# Editing a nanobody against a Sphingobium phosphoglycerate mutase family protein

The target is a phosphoglycerate mutase family protein from Sphingobium.

Target sequence: MIYLIRHGQTEYNVARRFQGGLDSPLTALGAAQARAMGLMLRTLVDPAEAILFTSPRGRTIETAQLIAQEAGIETPPIIEEGLAEISLGSWDGKTGREIDDATSGHWSSLDPHSWYFETPDGERYDAFQARLAASLARVAAHPAPARIIVSHGVAGRVLRGLHSGLPKEDMLALPVPQGVIYRLAPGNITEIDCREAII

Starting nanobody, numbered sequentially along the chain: QVQLVESGGGLVQAGGSLRLSCAASGFSISDYGMHWYRQAPGKEREWVAAIMGSIGYTHYADSVKGRFTISRDNAKNTVYLQMNSLKPEDTAVYYCNVVDYLGDFGYENYWGQGTQVTVSS

Predicted structure:
């Protein structure tokens, strides 16, 4: 069984700054989200038979560590480099207003589902999709009965779309909630909402 | 909580003018692209105008260019649509819209309730 998680809320999330390769700390709410998902995972998995895979970003590593503590998973998380979020290049860390100023207002007219593949010096969809597919295949090949992925918003859309065989347009429309676990079963994805358990 | 409230619609004769307002709360309009859309009976919602960026870059649909002017007052957190030389084909419910990217790659569309504009011949 594969479980997919987006990292908890970060300071850049609150500041409305886009994060690709740049990082910011989890907020108090972000840490609480991670703990709530860890507590839920304790009811879903045997911690002795579970393994965490995390993106190389500090925000996903911190989320994975909090999940492991709450779920009782003692095996250290495996860093899976291909789970990293889309790189926006020079637009990493900018707000929408800063991007509009740089584009004379053009950015606000772009498709909200796909603009992040069209940045001047960022990562293209084909390269992004290919590295996520390779990472998902490695996770799927791991013998652990419970495999838990801690990744990001755009990466999480593509991972779910790859699992379900969705066309690009449909996968990029998928929601990216924080405090929710996706269970990736053969031919099915189930949402496990942990947001009521946040304290 | 994000809220958009339109006002200023009404009945006007062809060639007349109206000024619509969109009062925003729960966010600062200077941080986002703000849009006007309209929907005529039995038709799809169509984009009309937008204002965004630090200095207020503006964009218009071809059908309204030269007749409509979008503006904003950041201190009042309000967007305006000045509609001049109105035509019967401008008859629609006019909606204010903002997209919040939620500080990441998720997004929410927020819409006001709309204000009716009716242009009589």
């Amino acid at each position: 069984m594969i479980y997919l998680i987006r990292h908890g809320q970060t300071e850049y999330n609150v500041a409305r700054r886009f994060q690709g390769g740049l990082d910011s700390p989890l907020t108090a709410l972000g840490a609480a989200q991670a703990r709530a998902m860890g507590l839920m995972l304790r009811t879903l998995v045997d911690p002795a038979e579970a393994i965490l895979f995390t993106s190389p970003r500090g925000r996903t590593i911190e989320t994975a560590q909090l999940i492991a503590q709450e779920a009782g998973i003692e095996t250290p998380p495996i860093i899976e480099e291909g789970l990293a979020e889309i790189s926006l290049g020079s637009w990493d860390g900018k707000t929408g207003r800063e991007i509009d100023d740089a584009t004379s207002g053009h950015w606000s007219s772009l498709d909200p589902h796909s603009w992040y593949f069209e940045t001047p010096d960022g990562e293209r969809y084909d390269a992004f999709q290919a590295r996520l597919a390779a990472s998902l295949a490695r996770v799927a090949a791991h013998p652990a009965p419970a495999r838990i992925i801690v990744s990001h918003g755009v990466a999480g859309r593509v991972l779910r779309g790859l699992h379900s065989g969705l066309p690009k347009e449909d996968m990029l429309a998928l929601p990216v909630p924080q405090g929710v676990i996706y269970r990736l079963a053969p031919g099915n994805i189930t949402e496990i909402d942990c947001r009521e358990a946040i304290i | 909580q994000v809220q958009l409230v339109e006002s200023g619609g009404g009945l006007v004769q062809a060639g007349g003018s109206l000024r619509l307002s969109c009062a925003a709360s729960g966010f600062s309009i200077s941080d986002y692209g703000m849009h006007w859309y309209r929907q005529a009976p039995g038709k799809e919602r169509e984009w009309v105008a937008a204002i965004m960026g630090s200095i207020g870059y503006t964009h218009y649909a071809d059908s309204v260019k030269g007749r409509f002017t979008i503006s904003r007052d950041n201190a009042k957190n309000t967007v305006y649509l000045q509609m001049n030389s109105l035509k019967p084909e401008d008859t629609a419910v006019y909606y204010c819209n903002v997209v919040d990217y939620l500080g990441d790659f998720g997004y929410e569309n927020y819409w006001g309730q709309g204000t009716q504009v009716t242009v009589s011949s």

Every structure and every effect on binding described here comes from computational prediction, not from measurement.

## Design 1: G33A

Q: The binder's Gly33, in CDR1, only grazes target Asp100 and Ser108. What does adding a methyl group with G33A do?

A: It is predicted to boost binding, and this becomes the best design so far. Ala33 makes the same light contacts, so they do not explain the gain; alanine may steady the backbone.

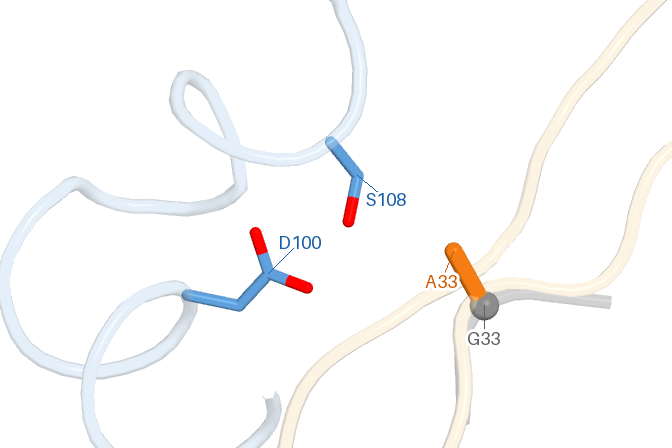
G33A beside target Asp100 and Ser108, with the old side chain gray, the new one orange and target residues blue. Throughout, dashed lines are the polar contacts of just the one model drawn; the description keeps to bonds found in a majority of the models.

## Design 2: L102D

Q: Leu102 in CDR3 brushes target Asn13 and Arg16. How does a negative charge, L102D, fare here?

A: Computed binding goes down, so the edit is set aside. Asp102 gains a salt bridge to target Arg6 and a backbone hydrogen bond to Asn13, but binder Gly103 loses its own bond to Asn13. The gains may not repay the cost of burying a charge.

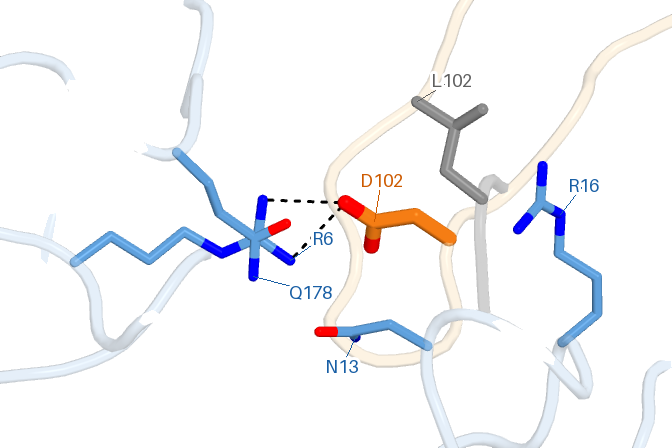
L102D with target Arg6, Asn13, Arg16 and Gln178.

## Design 3: A33S

Q: Binder Ala33 sits lightly against target Asp100 and Ser108. What if A33S gives it a hydroxyl?

A: The design scores far below the best design so far, and alanine stays. Ser33 hydrogen-bonds to target Ser108, and binder Tyr32 to target Arg16. These added bonds leave the drop unexplained, though stripping water from the hydroxyl may be costly.

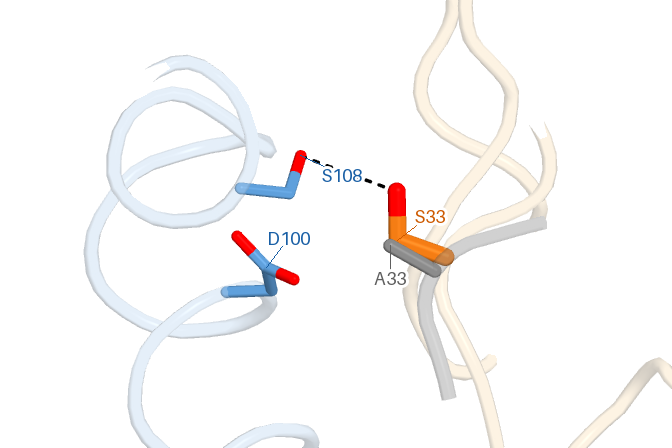
A33S with target Asp100 and Ser108.

## Design 4: Y107F

Q: Tyr107 in CDR3 rests against target Pro112 and His113. Does removing its hydroxyl with Y107F matter?

A: Predicted binding is essentially unchanged, and tyrosine is kept. Phe107 touches the same pair, suggesting that the ring does the work.

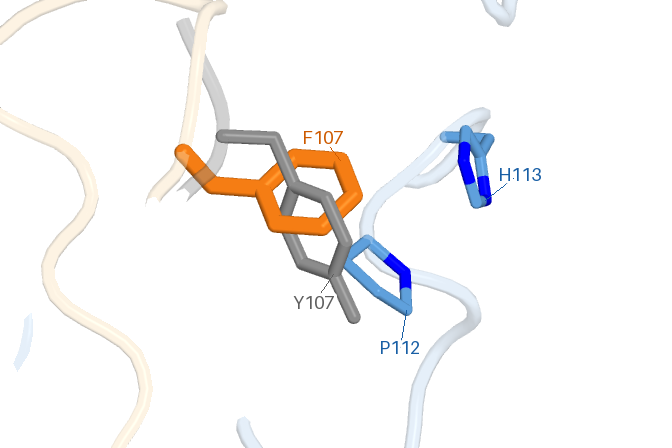
Y107F with target Pro112 and His113.

## Design 5: F105I

Q: Phe105 in CDR3 nestles among target Phe18, Glu85, Ile86, Leu88, Trp115, Tyr116 and Val154, its backbone hydrogen-bonded to Arg157. What follows from F105I?

A: Predicted binding is sharply reduced, and the edit is dropped. The binder can no longer be placed reliably on the target. This largely hydrophobic pocket probably needs a broad ring to fill it.

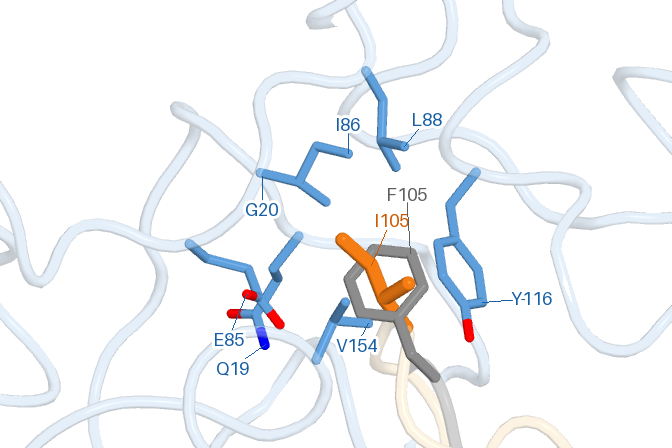
F105I with target residues including Ile86, Leu88, Tyr116 and Val154.

## Design 6: D104F

Q: Asp104 in CDR3 forms a salt bridge with target Arg6 and a hydrogen bond with Asn13. How does the aromatic D104F compare?

A: It comes out far behind in the prediction, so aspartate remains. No trustworthy binding arrangement emerges, plausibly because a bulky nonpolar ring satisfies neither polar partner.

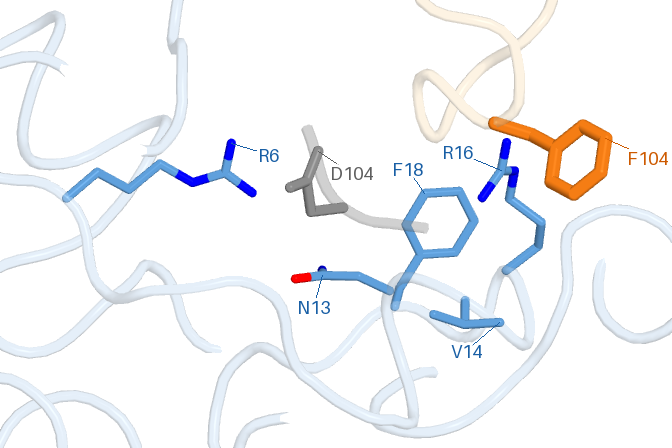
D104F laid onto the earlier design's pose, with target Arg6, Asn13, Val14, Arg16 and Phe18.

## Design 7: M52A/I55K/V99K/L102D

Q: In CDR2, Met52 lies against target Asp100, Gly105 and Ser108, and Ile55 grazes Asp101. In CDR3, Val99 has no steady partner, and Leu102 brushes target Asn13 and Arg16. What does M52A/I55K/V99K/L102D do?

A: Computed binding goes up, and all four edits join G33A in the best design so far. Ala52 still touches target Asp100, Lys55 grazes Asp101, and Lys99 reaches Pro112. Asp102 again bonds to target Arg6 and Asn13, while binder His35 and His59 settle against target Ser108 and His106.

L102D alone diminishes predicted binding, so its companions apparently offset or alter its effect, perhaps by balancing charge. No single edit can take the credit.

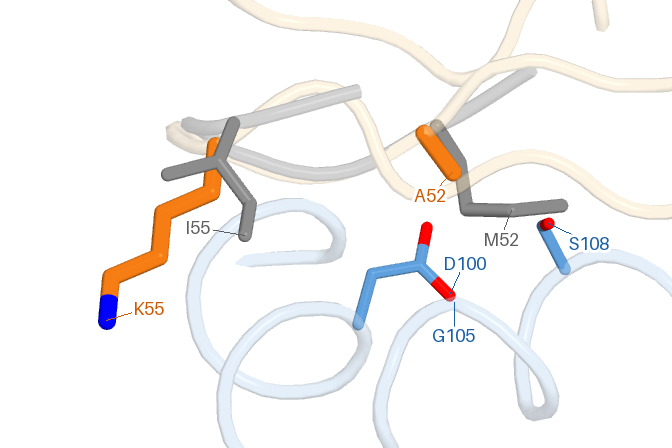
M52A/I55K with target Asp100, Gly105 and Ser108.

## Design 8: Y107F

Q: Binder Tyr107 now hydrogen-bonds to target His113 while resting against it and Pro112. What does Y107F do in this setting?

A: It scores about level with the best design so far, which stays in place. Phe107 keeps the packing without the hydrogen bond, so that bond seems to add little.

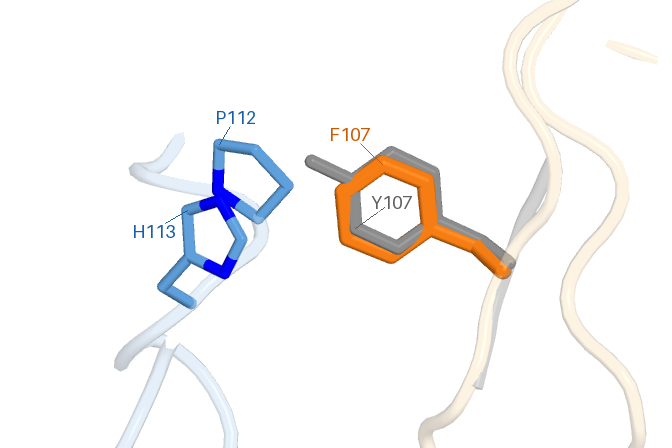
Y107F with target Pro112 and His113.

## Design 9: G53A/D100S/G106N/Y107I

Q: Gly53 in CDR2 skims target Arg97, Asp100 and Asp101. In CDR3, the binder's own Asp100 pairs with target Arg16, Gly106 grazes Arg157 and Val176, and Tyr107 meets Pro112 and His113. How does G53A/D100S/G106N/Y107I fare?

A: Computed binding goes down steeply, and none is kept. Ala53 stays in light contact, Asn106 bonds to the backbone of target Val176, and Ile107 retains the packing. Ser100 cannot form the salt bridge, a plausible cause that this design does not isolate.

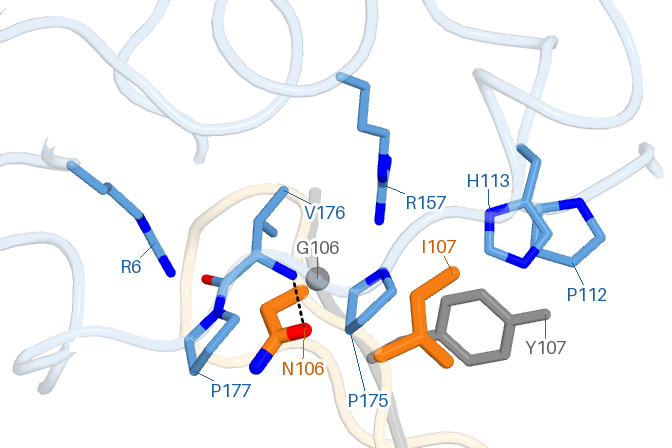
G106N/Y107I with target residues including Pro112, His113, Arg157 and Val176.

## Design 10: Y32L/D100E/D102E/Y107N

Q: Tyr32 in CDR1 brushes target Arg16, which pairs with binder Asp100. Binder Asp102 bonds to target Arg6 and Asn13, and Tyr107 meets Pro112 and His113. What comes of Y32L/D100E/D102E/Y107N?

A: The set is predicted to diminish binding greatly and is discarded. Leu32 and Glu100 both engage target Arg16, but Glu102 has no steady partner, and Asn107 trades packing for a hydrogen bond to target Arg157. The losses at 102 and 107 may both contribute.

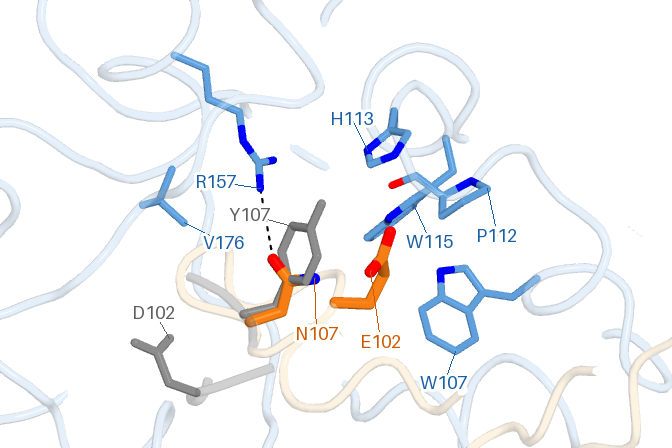
D102E/Y107N, with the old binder laid onto the new pose, near target residues including Pro112, His113 and Arg157.

## Design 11: A52F

Q: Binder Ala52 touches target Asp100. What happens when A52F puts a large ring there?

A: It scores far below the best design so far, and alanine is retained. Phe52 contacts target Gly96, Arg97, Asp100, Trp107 and Ser108, but binder His35 loses Ser108 and His59 changes partners. A rigid ring may disturb the surrounding fit.

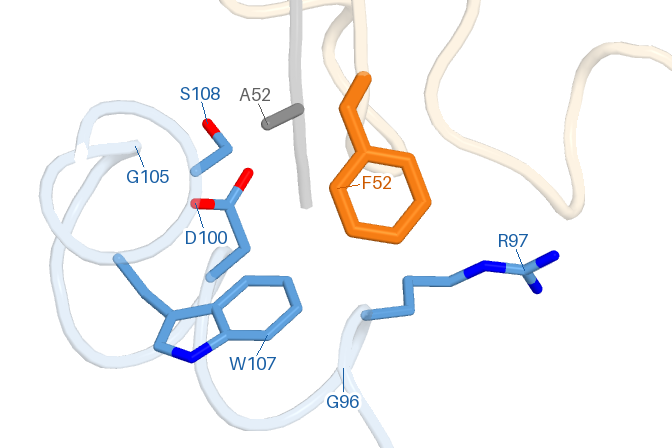
A52F with target Gly96, Arg97, Asp100, Gly105, Trp107 and Ser108.

## Design 12: D31E

Q: Asp31 in CDR1 forms a salt bridge with target Arg97. Does lengthening it with D31E make a difference?

A: Predicted binding holds about steady, and aspartate stays. Glu31 makes the same bridge, so flexible Arg97 probably accommodates either length.

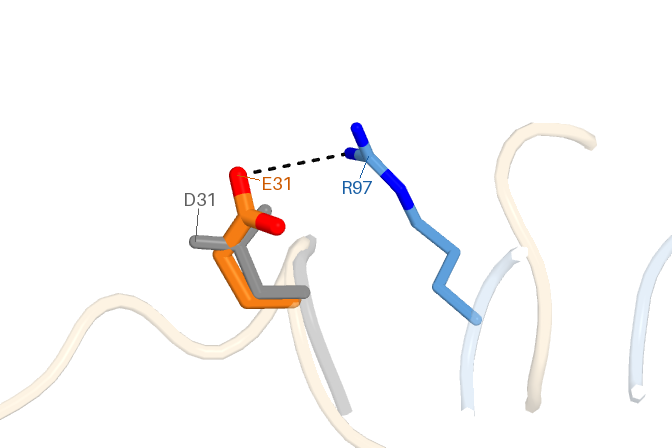
D31E with target Arg97.

## Design 13: Y101L

Q: Tyr101 in CDR3 lies against target Phe18, Trp107 and Pro112, with a backbone hydrogen bond to Arg16. What is the effect of Y101L?

A: Predicted binding is greatly reduced, so tyrosine stays. Leu101 keeps the backbone bond but loses the packing. Leucine likely lacks the reach and flat face that this aromatic patch suits.

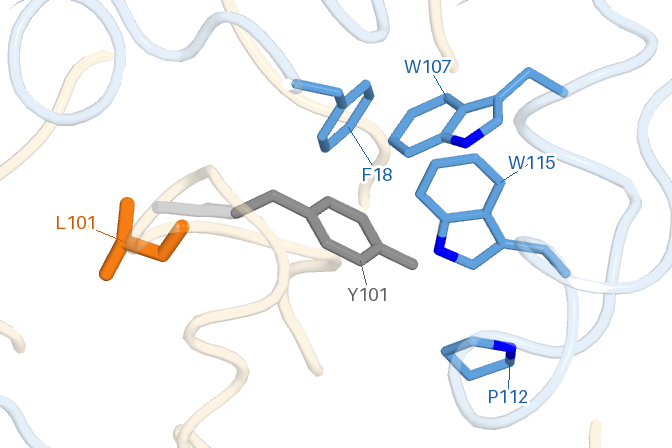
Y101L with target Phe18, Trp107, Pro112 and Trp115.

## Design 14: I29V

Q: Ile29 in CDR1 has no lasting contact with the target. What does trimming it with I29V do?

A: Computed binding is about the same, and the edit is not adopted. Val29 also lacks a target partner, which probably explains the result.

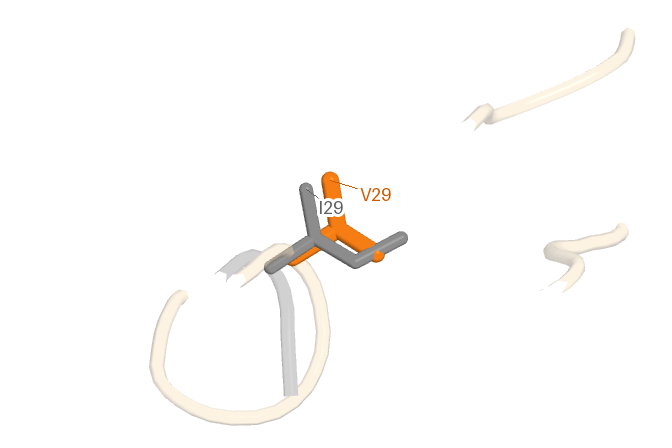
I29V, with no target residue close enough to draw.

## Design 15: Y32E/A52Y/Y57S/H59N

Q: Binder Tyr32 grazes target Arg16. In CDR2, Ala52 touches target Asp100, Tyr57 covers Ser104 and Gly105, and His59 contacts Ser104 through His106. How does Y32E/A52Y/Y57S/H59N compare?

A: It comes out far behind in the prediction and is rejected. The binder's placement is too uncertain to read contacts from. A ring at 52 may intrude as Phe52 seems to, though any of the edits could contribute.

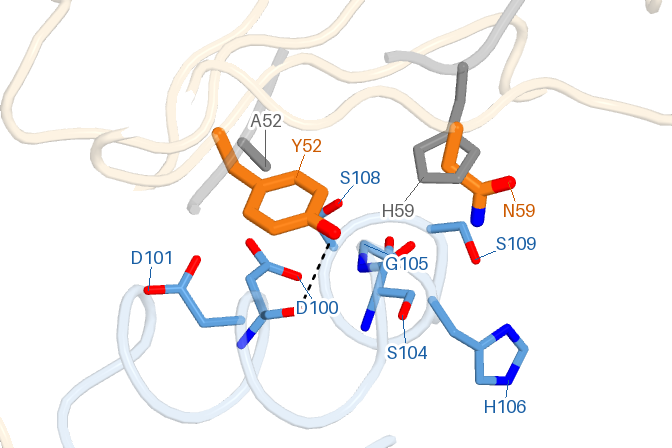
A52Y/H59N with target residues including Asp100, Ser104, Gly105 and His106.

## Design 16: S30I/A33F/S54I/F105P

Q: Binder Ser30 bonds through its backbone to target Arg97, Ala33 grazes Asp100 and Ser108, Ser54 hydrogen-bonds to Asp101, and Phe105 fills the hydrophobic pocket. What does S30I/A33F/S54I/F105P do across the three loops?

A: It scores below the best design so far and is not kept. The binder shifts, both isoleucines lose the serines' bonds, and Pro105 reaches only target Leu88, Tyr116 and Val154. Phe33 gains packing against target Trp107, Ser108 and Pro112, which may partly compensate.

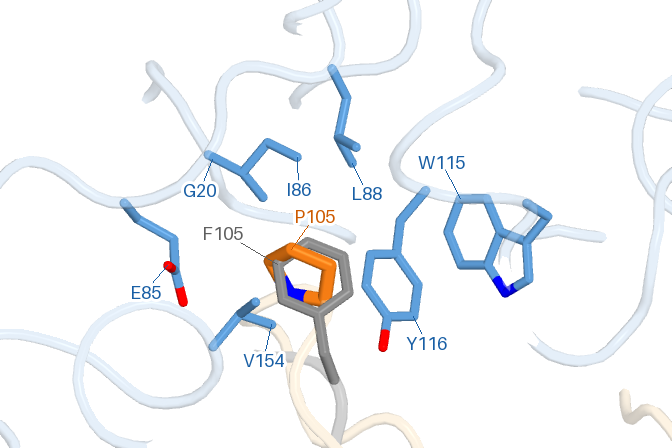
F105P with target residues including Leu88, Trp115, Tyr116 and Val154.

## Design 17: S54Y

Q: Ser54 in CDR2 hydrogen-bonds to target Asp101 through both backbone and side chain. What happens with S54Y?

A: Computed binding goes down sharply, and serine remains. Tyr54 leans on target Arg97 instead, while binder Gly103 and Asp104 lose bonds to target Gln19 and His7. The larger side chain probably displaces the binder enough to affect CDR3.

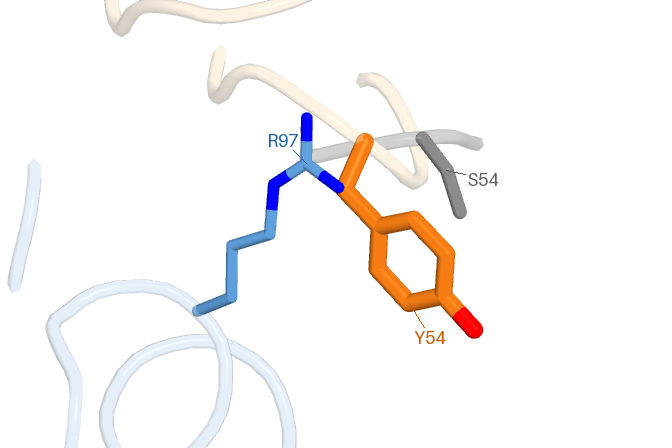
S54Y near target Arg97, with the old binder laid onto the new pose.

## What this target wants from a binder

The overall best is design 7, carrying G33A/M52A/I55K/V99K/L102D. Its predicted binding is far above that of the start, and its modelled interface is moderately confident.

Final sequence: QVQLVESGGGLVQAGGSLRLSCAASGFSISDYAMHWYRQAPGKEREWVAAIAGSKGYTHYADSVKGRFTISRDNAKNTVYLQMNSLKPEDTAVYYCNVKDYDGDFGYENYWGQGTQVTVSS

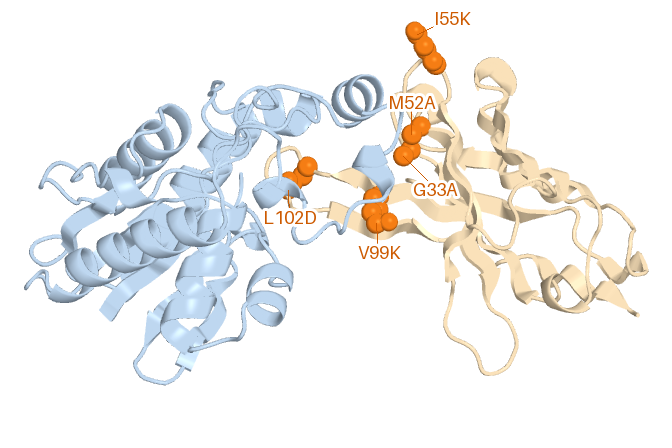
The final complex, with the target pale blue, the binder pale orange and side chains that differ from the start as orange spheres.

The predictions favor a CDR3 that combines rings with acids: Phe105 in the hydrophobic pocket, Tyr101 against target Phe18, Trp107 and Pro112, and Asp104 paired with target Arg6. An acid at binder position 100, facing target Arg16, also looks useful, though it is never tested alone. Asp102 is favored only in company with Ala52, Lys55 and Lys99.

In the other loops, the predictions favor small side chains: alanine at 33 and 52, and Ser54 bonded to target Asp101. Conservative edits at binder positions 29, 31 and 107 make little difference.

They disfavor losing the rings at 101 or 105, adding rings at 52, 54 or 104, and placing serine at 33. As Ser33 and Phe52 show, extra contacts do not guarantee better predicted binding.